Side-chain swaps in an antibody Fv against the MRH domain of human glucosidase 2 subunit beta

Target sequence: SQCYELTTNEYVYRLCPFKLVSQKPKLGGSPTSLGTWGSWIGPDHDKFSAMKYEQGTGCWQGPNRSTTVRLLCGKETMVTSTTEPSRCEYLMELMTPAACPE

Starting Fv: VH: QVQLQQSGPRLVRPSQTLSLTCAISGDSVSTSGAFWSWIRQSPSRGLEWLGRTFYYSSWSNDYAVSVKSRITVNPDTSRNQFTLQLNSVTPEDTALYYCARSFRGSGPLSLPFDYWGQGTLVTVSS VL: QSALTQPASVSGSPGQSITISCTGTSSDVGSMEFLSWYQQHPDKAPKVLLYEVSKRASGVSSRFSGSKSGNTASLTISGLQAEDQADYHCSSLADLTSFVFGGGTKLTVL

Predicted starting complex, target first:
């Protein structure tokens, strides 16, 4: 199976669909789990528009790490952003043609 | 309605390229949202998805990791068909090859295979 | 090996109901929410029966139904008929762009 990476200034973020989301320091070090496959969490009429990865590495003064992956229409499959809107709660955006309407 | 008709050689020698064609009637290879796949079947490995081509704004491909270095799937809009090329074949590539269309289910990623070609048994042997 | 595990064979008598299982057993198996079932008669191409676990494809008899519990999907054929004798394959996403099939189950109608 294929994994998708996004390199930022500090981290390389990695999504392995239906398995794991992780981050690894760009300058070296061990990867940290940002969650393992949980469930599809899109709204009722578009259930398969968002993935939830959960029960990742424990977080000092925060919940165990988790990631929501939003699937967006795009011409190729790639991770386009990863943010941490709340402590140890990550939001990742993935473009893919599979998410495009007719 | 939609029909997929396969053609191509049935015997290929090791190290050569396996080439198959799937002609489409009742639909267009460039229909937005349609995915055009090659799938093979052997007694030892069962059904095995190989790759696809599809059009959404531009042409794209997806290939199975196991064959990614050797496979090409190309559309041909002028003849309304798509092709499989599998390079450097070995006897392990002997199989019954199918082309297939995916239809869209209730959302993204729901792409079951609703129309299949008749199948082409390709033997790789010296 | 297939990442989706099916029994090699099942059998039943006309009029009975039978169930064929498909279990994800590997981290390479995609989400079972996209599980599809295909029927394949000898020397014929597969034909889609169900998709998204339980939705019937166009023209498929209501005798075919599907369900899922955890990482196991089930195809149930009620009112078994002689023409149901065939191979049955499950399929799901392997990742966001590729697919995996189970090893297949031969159904014999006695």
């Amino acid at each position: 199976s294929q994994c998708y990476e996004l390199t930022t200034n500090e981290y390389v973020y990695r999504l392995c669909p239906f398995k794991l989301v992780s981050q690894k320091p760009k300058l070296g070090g061990s990867p940290t789990s940002l969650g393992t496959w949980g469930s599809w969490i899109g709204p009722d009429h578009d259930k398969f528009s968002a993935m939830k990865y959960e029960q990742g590495t424990g977080c000092w003064q925060g919940p165990n790490r988790s990631t929501t992956v939003r699937l967006l229409c795009g011409k190729e499959t790639m991770v386009t952003s990863t943010t941490e809107p709340s402590r140890c709660e990550y939001l990742m955006e993935l473009m893919t043609p599979a998410a495009c309407p007719e | 309605q939609v029909q997929l008709q396969q053609s191509g050689p049935r015997l290929v020698r090791p190290s050569q390229t396996l080439s198959l064609t799937c002609a489409i009637s009742g639909d267009s290879v460039s229909t937005s949202g349609a995915f055009w796949s090659w799938i093979r079947q052997s007694p030892s490995r069962g059904l095995e998805w190989l790759g696809r081509t599809f059009y959404y704004s531009s042409w794209s491909n997806d290939y199975a990791v196991s064959v990614k270095s050797r496979i090409t799937v190309n559309p041909d809009t002028s003849r309304n068909q798509f092709t499989l090329q599998l390079n450097s074949v070995t006897p392990e590539d002997t199989a019954l090859y199918y082309c297939a269309r995916s239809f869209r289910g209730s959302g993204p990623l729901s792409l079951p295979f609703d129309y299949w070609g008749q199948g082409t048994l390709v033997t790789v042997s010296s | 090996q297939s990442a989706l595990t099916q029994p090699a064979s099942v059998s039943g008598s006309p009029g009975q109901s039978i169930t064929i299982s498909c279990t994800g057993t590997s981290s390479d198996v995609g989400s079972m929410e996209f599980l599809s079932w295909y029927q394949q008669h000898p020397d014929k191409a597969p034909k889609v029966l169900l998709y998204e676990v339980s939705k019937r494809a166009s023209g498929v008899s209501s005798r075919f139904s599907g369900s899922k519990s955890g990482n196991t999907a089930s195809l149930t054929i009620s009112g078994l008929q002689a023409e149901d004798q065939a191979d049955y394959h499950c399929s799901s996403l392997a990742d966001l762009t590729s697919f995996v099939f189970g090893g297949g189950t031969k159904l014999t109608v006695l």

HC and LC mark the antibody's heavy and light chains, each numbered sequentially rather than by an antibody scheme. The site is largely hydrophobic. The LC covers target Phe18, Trp40 and Phe48, with target Lys19 and Lys47 alongside, while the HC mostly meets the target's C-terminal stretch from Pro97 to Glu102. All complexes here are computed models, so every outcome is a prediction rather than a measurement.

Each step is made on, and compared with, the best design so far, called the reference.

1. LC F34V is predicted to be neutral and is not kept. In CDR-L1, LC Phe34 lies against target Trp40 and Phe48, whereas valine reaches only Phe48. The aromatic ring appears dispensable here.

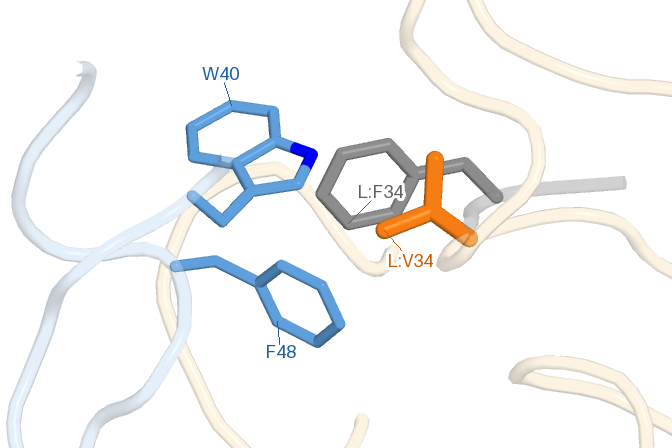
LC F34V beside target Trp40 and Phe48, with the old side chain gray, the new one orange and target residues blue. Each close-up shows one of several predicted models, with close polar atoms joined by dashes; the text follows the consensus of the predictions, so the two can differ.

2. With LC E33D, predicted affinity falls, so glutamate stays. This CDR-L1 residue forms a salt bridge with target Lys47 and rests on Phe48. Aspartate keeps the charge but is one methylene shorter, so reach may matter, although the variant gives no reliable model to confirm it.

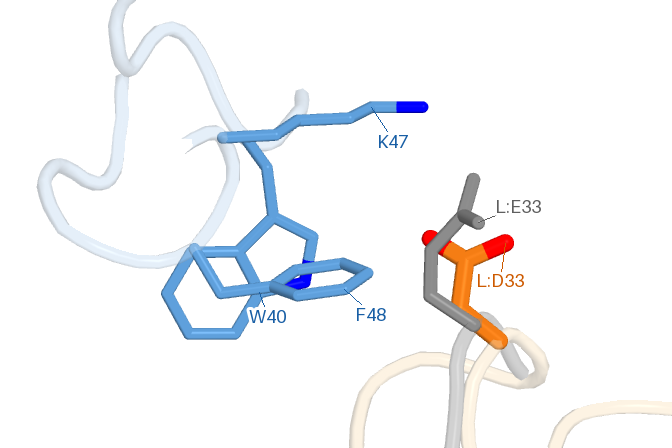
LC E33D with target Trp40, Lys47 and Phe48.

3. HC Y56G leaves predicted affinity about level, and the reference stands. Removing this CDR-H2 ring gives up its contacts with target Cys73 and Cys100. Two hydrogen bonds to the target backbone also go, but new HC contacts with target Gln2 and Pro97 may compensate.

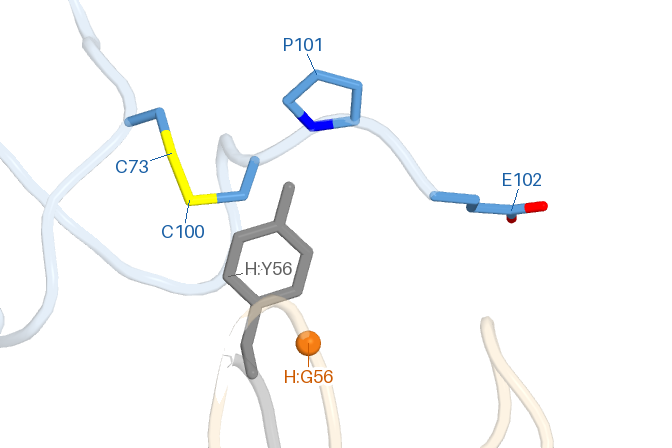
HC Y56G with target Cys73, Cys100, Pro101 and Glu102.

4. LC S31I probably brings a predicted loss and is dropped. Serine and isoleucine both touch target Phe18 from CDR-L1, and the contacts offer no clear explanation. A small polar side chain may simply fit better than a branched hydrophobic one.

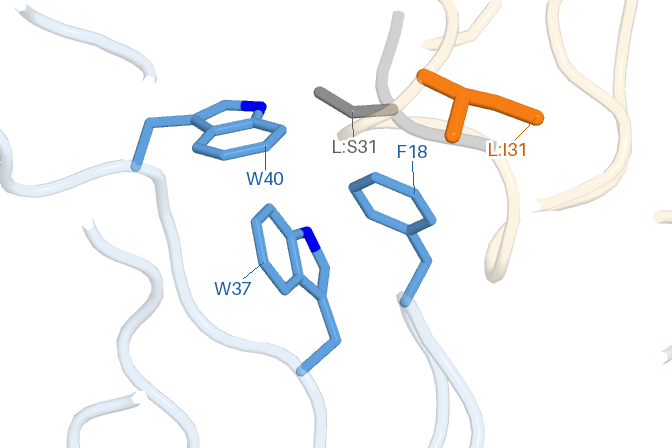
LC S31I with target Phe18, Trp37 and Trp40.

5. The predicted effect of HC F54W is neutral, so phenylalanine remains. Either ring sits on target Pro97, in a short helix, while a hydrogen bond to target Lys75 passes from HC Ser60 to HC Ser58. Extra aromatic surface seems to add nothing at this CDR-H2 position.

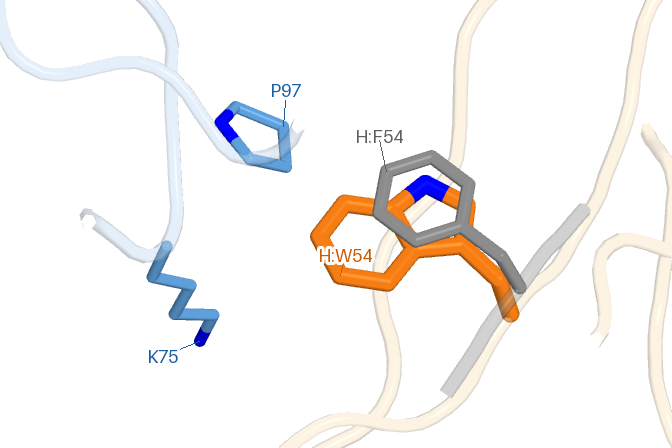
HC F54W with target Lys75 and Pro97.

6. LC S27Y + F34W gives a large predicted loss and is discarded. In the reference, LC Ser27 meets target Lys19, and LC Phe34 meets target Trp40 and Phe48. The variant cannot be placed with confidence. Crowding around CDR-L1 is plausible, but neither swap can be blamed alone.

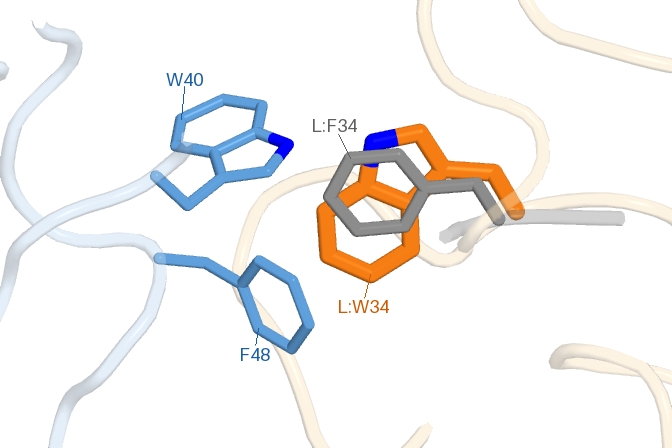
LC F34W with target Trp40 and Phe48.

7. LC A94L makes no appreciable predicted difference and is left out. In CDR-L3, alanine only grazes target Ser1, and leucine makes fuller contact. Covering a small polar residue at the end of the chain presumably offers little hydrophobic reward.

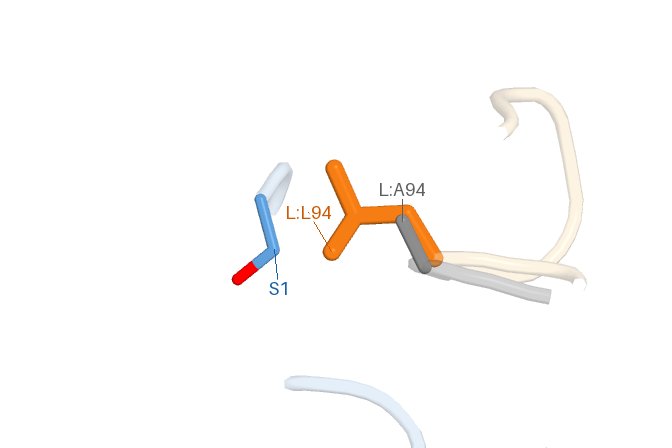
LC A94L with target Ser1.

8. HC Y56R + G107S + P108G is predicted to boost binding greatly and becomes the reference. HC Arg56 keeps tyrosine's contact with target Cys100, loses Cys73 and adds a hydrogen bond to the Pro101 backbone. In CDR-H3, HC Ser107 brushes target Phe48, where glycine had no stable contact, and HC Gly108 trades proline's contact with target Ala99 for a faint one with Ala98. Arginine may suit the target's acidic end, and removing proline may let the loop settle differently, but this step cannot separate the three.

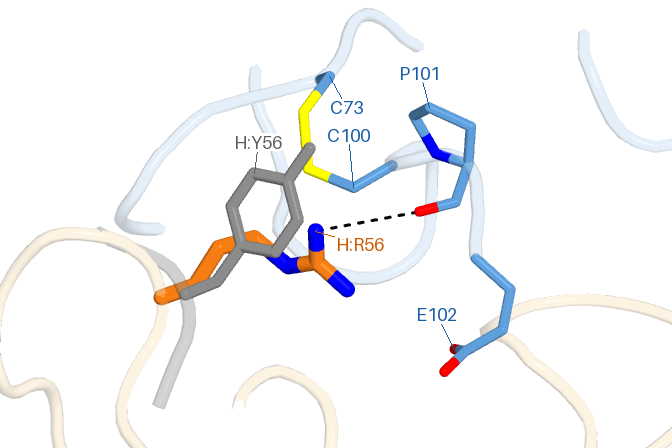
HC Y56R with target Cys73, Cys100, Pro101 and Glu102.

9. HC L111T + LC F34L yields a slight predicted gain, and both swaps carry forward. HC position 111, in CDR-H3, has no lasting target contact before or after. LC Leu34 keeps target Phe48 but releases Trp40, which LC Glu33 now touches. HC Ser107 closes onto target Phe48, while HC Arg56 loses its contacts. Modest repacking around the aromatic patch could explain the gain, with either swap responsible.

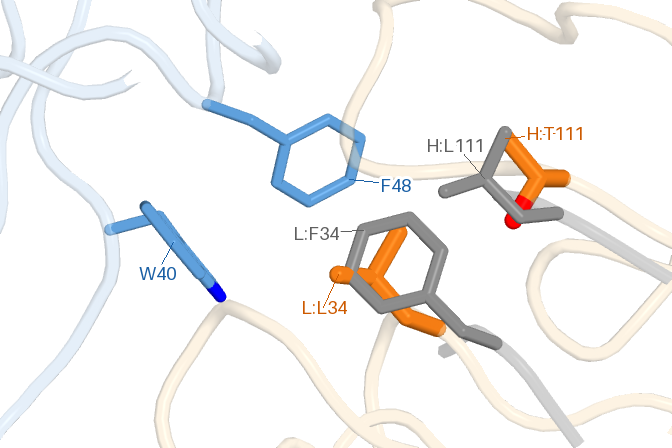
LC F34L and HC L111T with target Trp40 and Phe48.

10. Predicted affinity falls with LC S27Q + E33Q, and the pair is rejected. LC Gln27 only skims target Phe18 and Lys19. LC Gln33 still lies against target Trp40 and Phe48 but lacks glutamate's salt bridge to Lys47. The lost charge is the likeliest cause, though it is not tested alone.

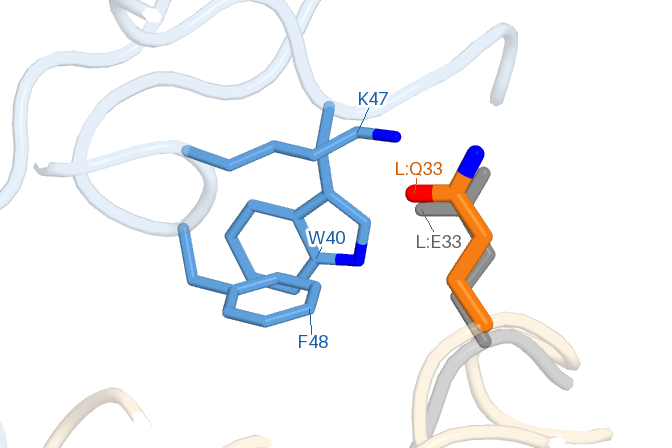
LC E33Q with target Trp40, Lys47 and Phe48.

11. LC S27E is predicted to be neutral, so serine stays. A glancing contact with target Lys19 becomes a hydrogen bond, but through the glutamate's backbone. No salt bridge forms, which may be why the added charge earns nothing.

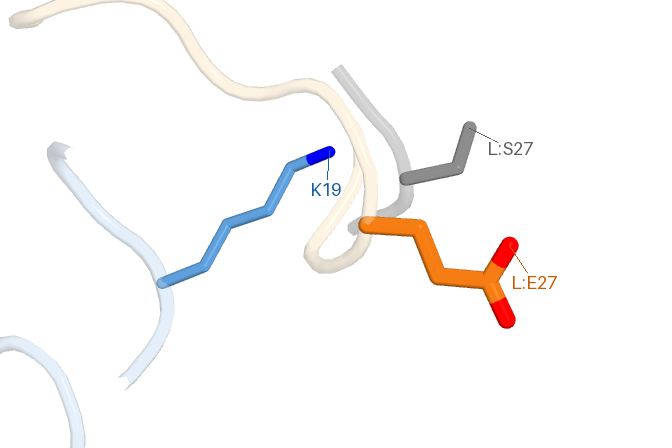
LC S27E with target Lys19.

12. HC S107G is predicted to be deleterious, and serine is retained. Glycine gains a backbone hydrogen bond to target Asp46 but gives up serine's contact with Phe48. HC Leu109 and LC Glu33 also leave that ring, although HC Ser106 moves onto it. This reversal isolates one swap from step 8 and suggests that, in the current background, serine helps hold CDR-H3 in a useful shape.

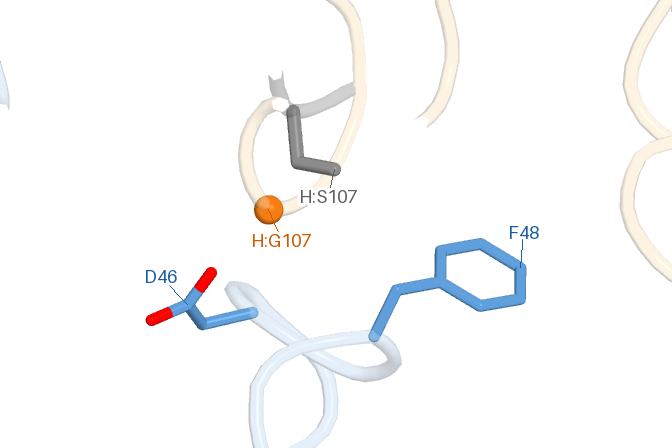
HC S107G with target Asp46 and Phe48.

13. LC G30L + L34Y is predicted to diminish binding sharply, leaving the reference unchanged. Beforehand, LC Gly30 just reaches target Phe18 and LC Leu34 rests on target Phe48; afterwards there is no trustworthy pose. As in step 6, two CDR-L1 residues grow together, so excess bulk at either is a reasonable suspect.

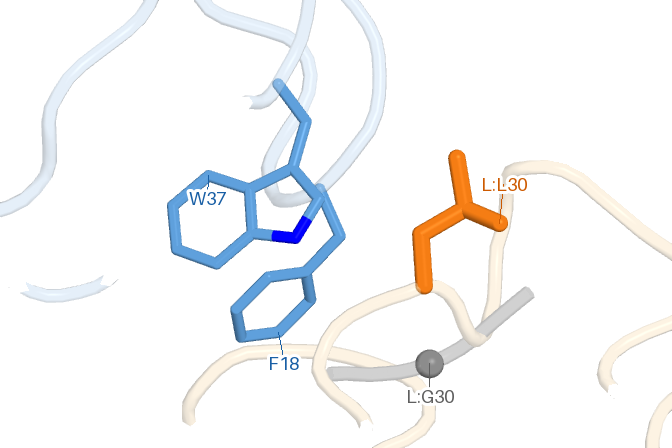
LC G30L with target Phe18 and Trp37, the old binder overlaid on the new pose.

14. With LC G30V, predicted affinity rises, and this becomes the reference. Valine, like glycine, makes only marginal contact with target Phe18. However, neighboring LC Val29 now settles against that ring, and HC Leu109 reaches target Leu71. The benefit looks indirect, perhaps because a beta-branched residue restricts a loop that glycine leaves flexible.

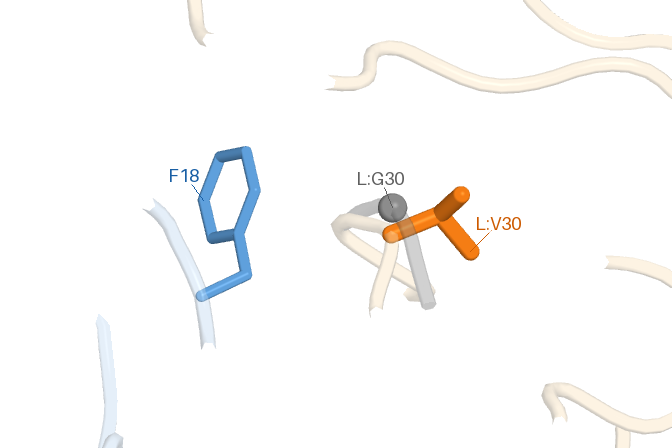
LC G30V with target Phe18.

15. HC F54I + R56Y has a neutral predicted effect and is not adopted. HC Ile54 preserves the contact with target Pro97, and HC Tyr56 touches it as well as Cys100, arginine's partner in the reference. New hydrogen bonds to the target backbone may offset the loss of LC Val29 and Leu93 contacts with target Phe18. The result casts doubt on arginine alone driving step 8.

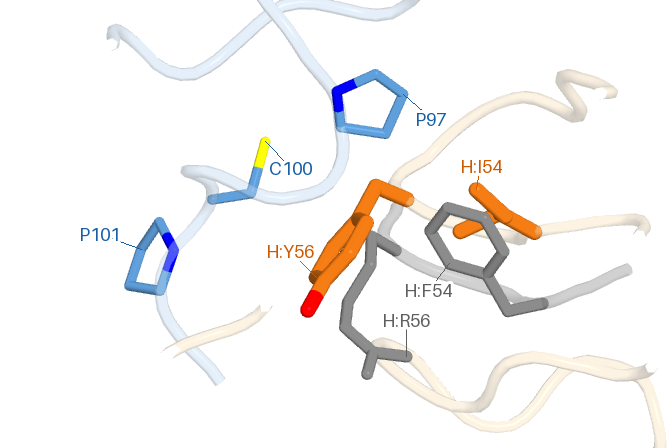
HC R56Y and F54I with target Pro97, Cys100 and Pro101.

The best design comes from step 14 and shows a large predicted gain over the start. It carries HC Y56R + G107S + P108G + L111T and LC G30V + F34L.

Final Fv: VH: QVQLQQSGPRLVRPSQTLSLTCAISGDSVSTSGAFWSWIRQSPSRGLEWLGRTFYRSSWSNDYAVSVKSRITVNPDTSRNQFTLQLNSVTPEDTALYYCARSFRGSSGLSTPFDYWGQGTLVTVSS VL: QSALTQPASVSGSPGQSITISCTGTSSDVVSMELLSWYQQHPDKAPKVLLYEVSKRASGVSSRFSGSKSGNTASLTISGLQAEDQADYHCSSLADLTSFVFGGGTKLTVL

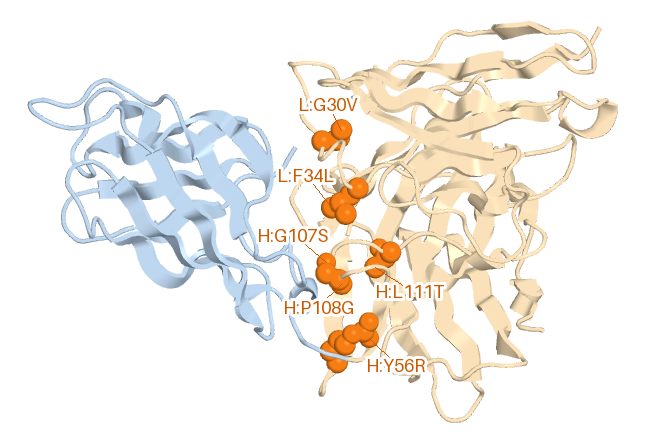
The final complex, with the target pale blue, the binder pale orange and side chains that differ from the start as orange spheres.

Against this target, the predictions favor covering its Phe18, Trp40 and Phe48 with moderately sized, mostly aliphatic side chains. HC Leu109 spans target Trp40, Phe48, Leu71 and Ala98, while LC Leu96 meets target Pro17, Phe18, Met51 and Leu94. HC Arg104 and LC Asp95 hydrogen-bond to the target's two ends. These four look central in the models, although none is varied.

Among the tested positions, the predictions favor serine at HC 107 and valine at LC 30 over glycine, and probably serine at LC 31, which finally hydrogen-bonds to target Trp40. Leucine serves at LC 34. Glutamate is preferred at LC 33, even though the final model shows it against the aromatic patch without the salt bridge. CDR-H2 is more forgiving: HC 54 accepts several hydrophobic residues, and HC 56 tolerates quite different ones. The changes to avoid are shortening LC Glu33, probably neutralizing it, and combining a large aromatic at LC 34 with more bulk elsewhere in CDR-L1.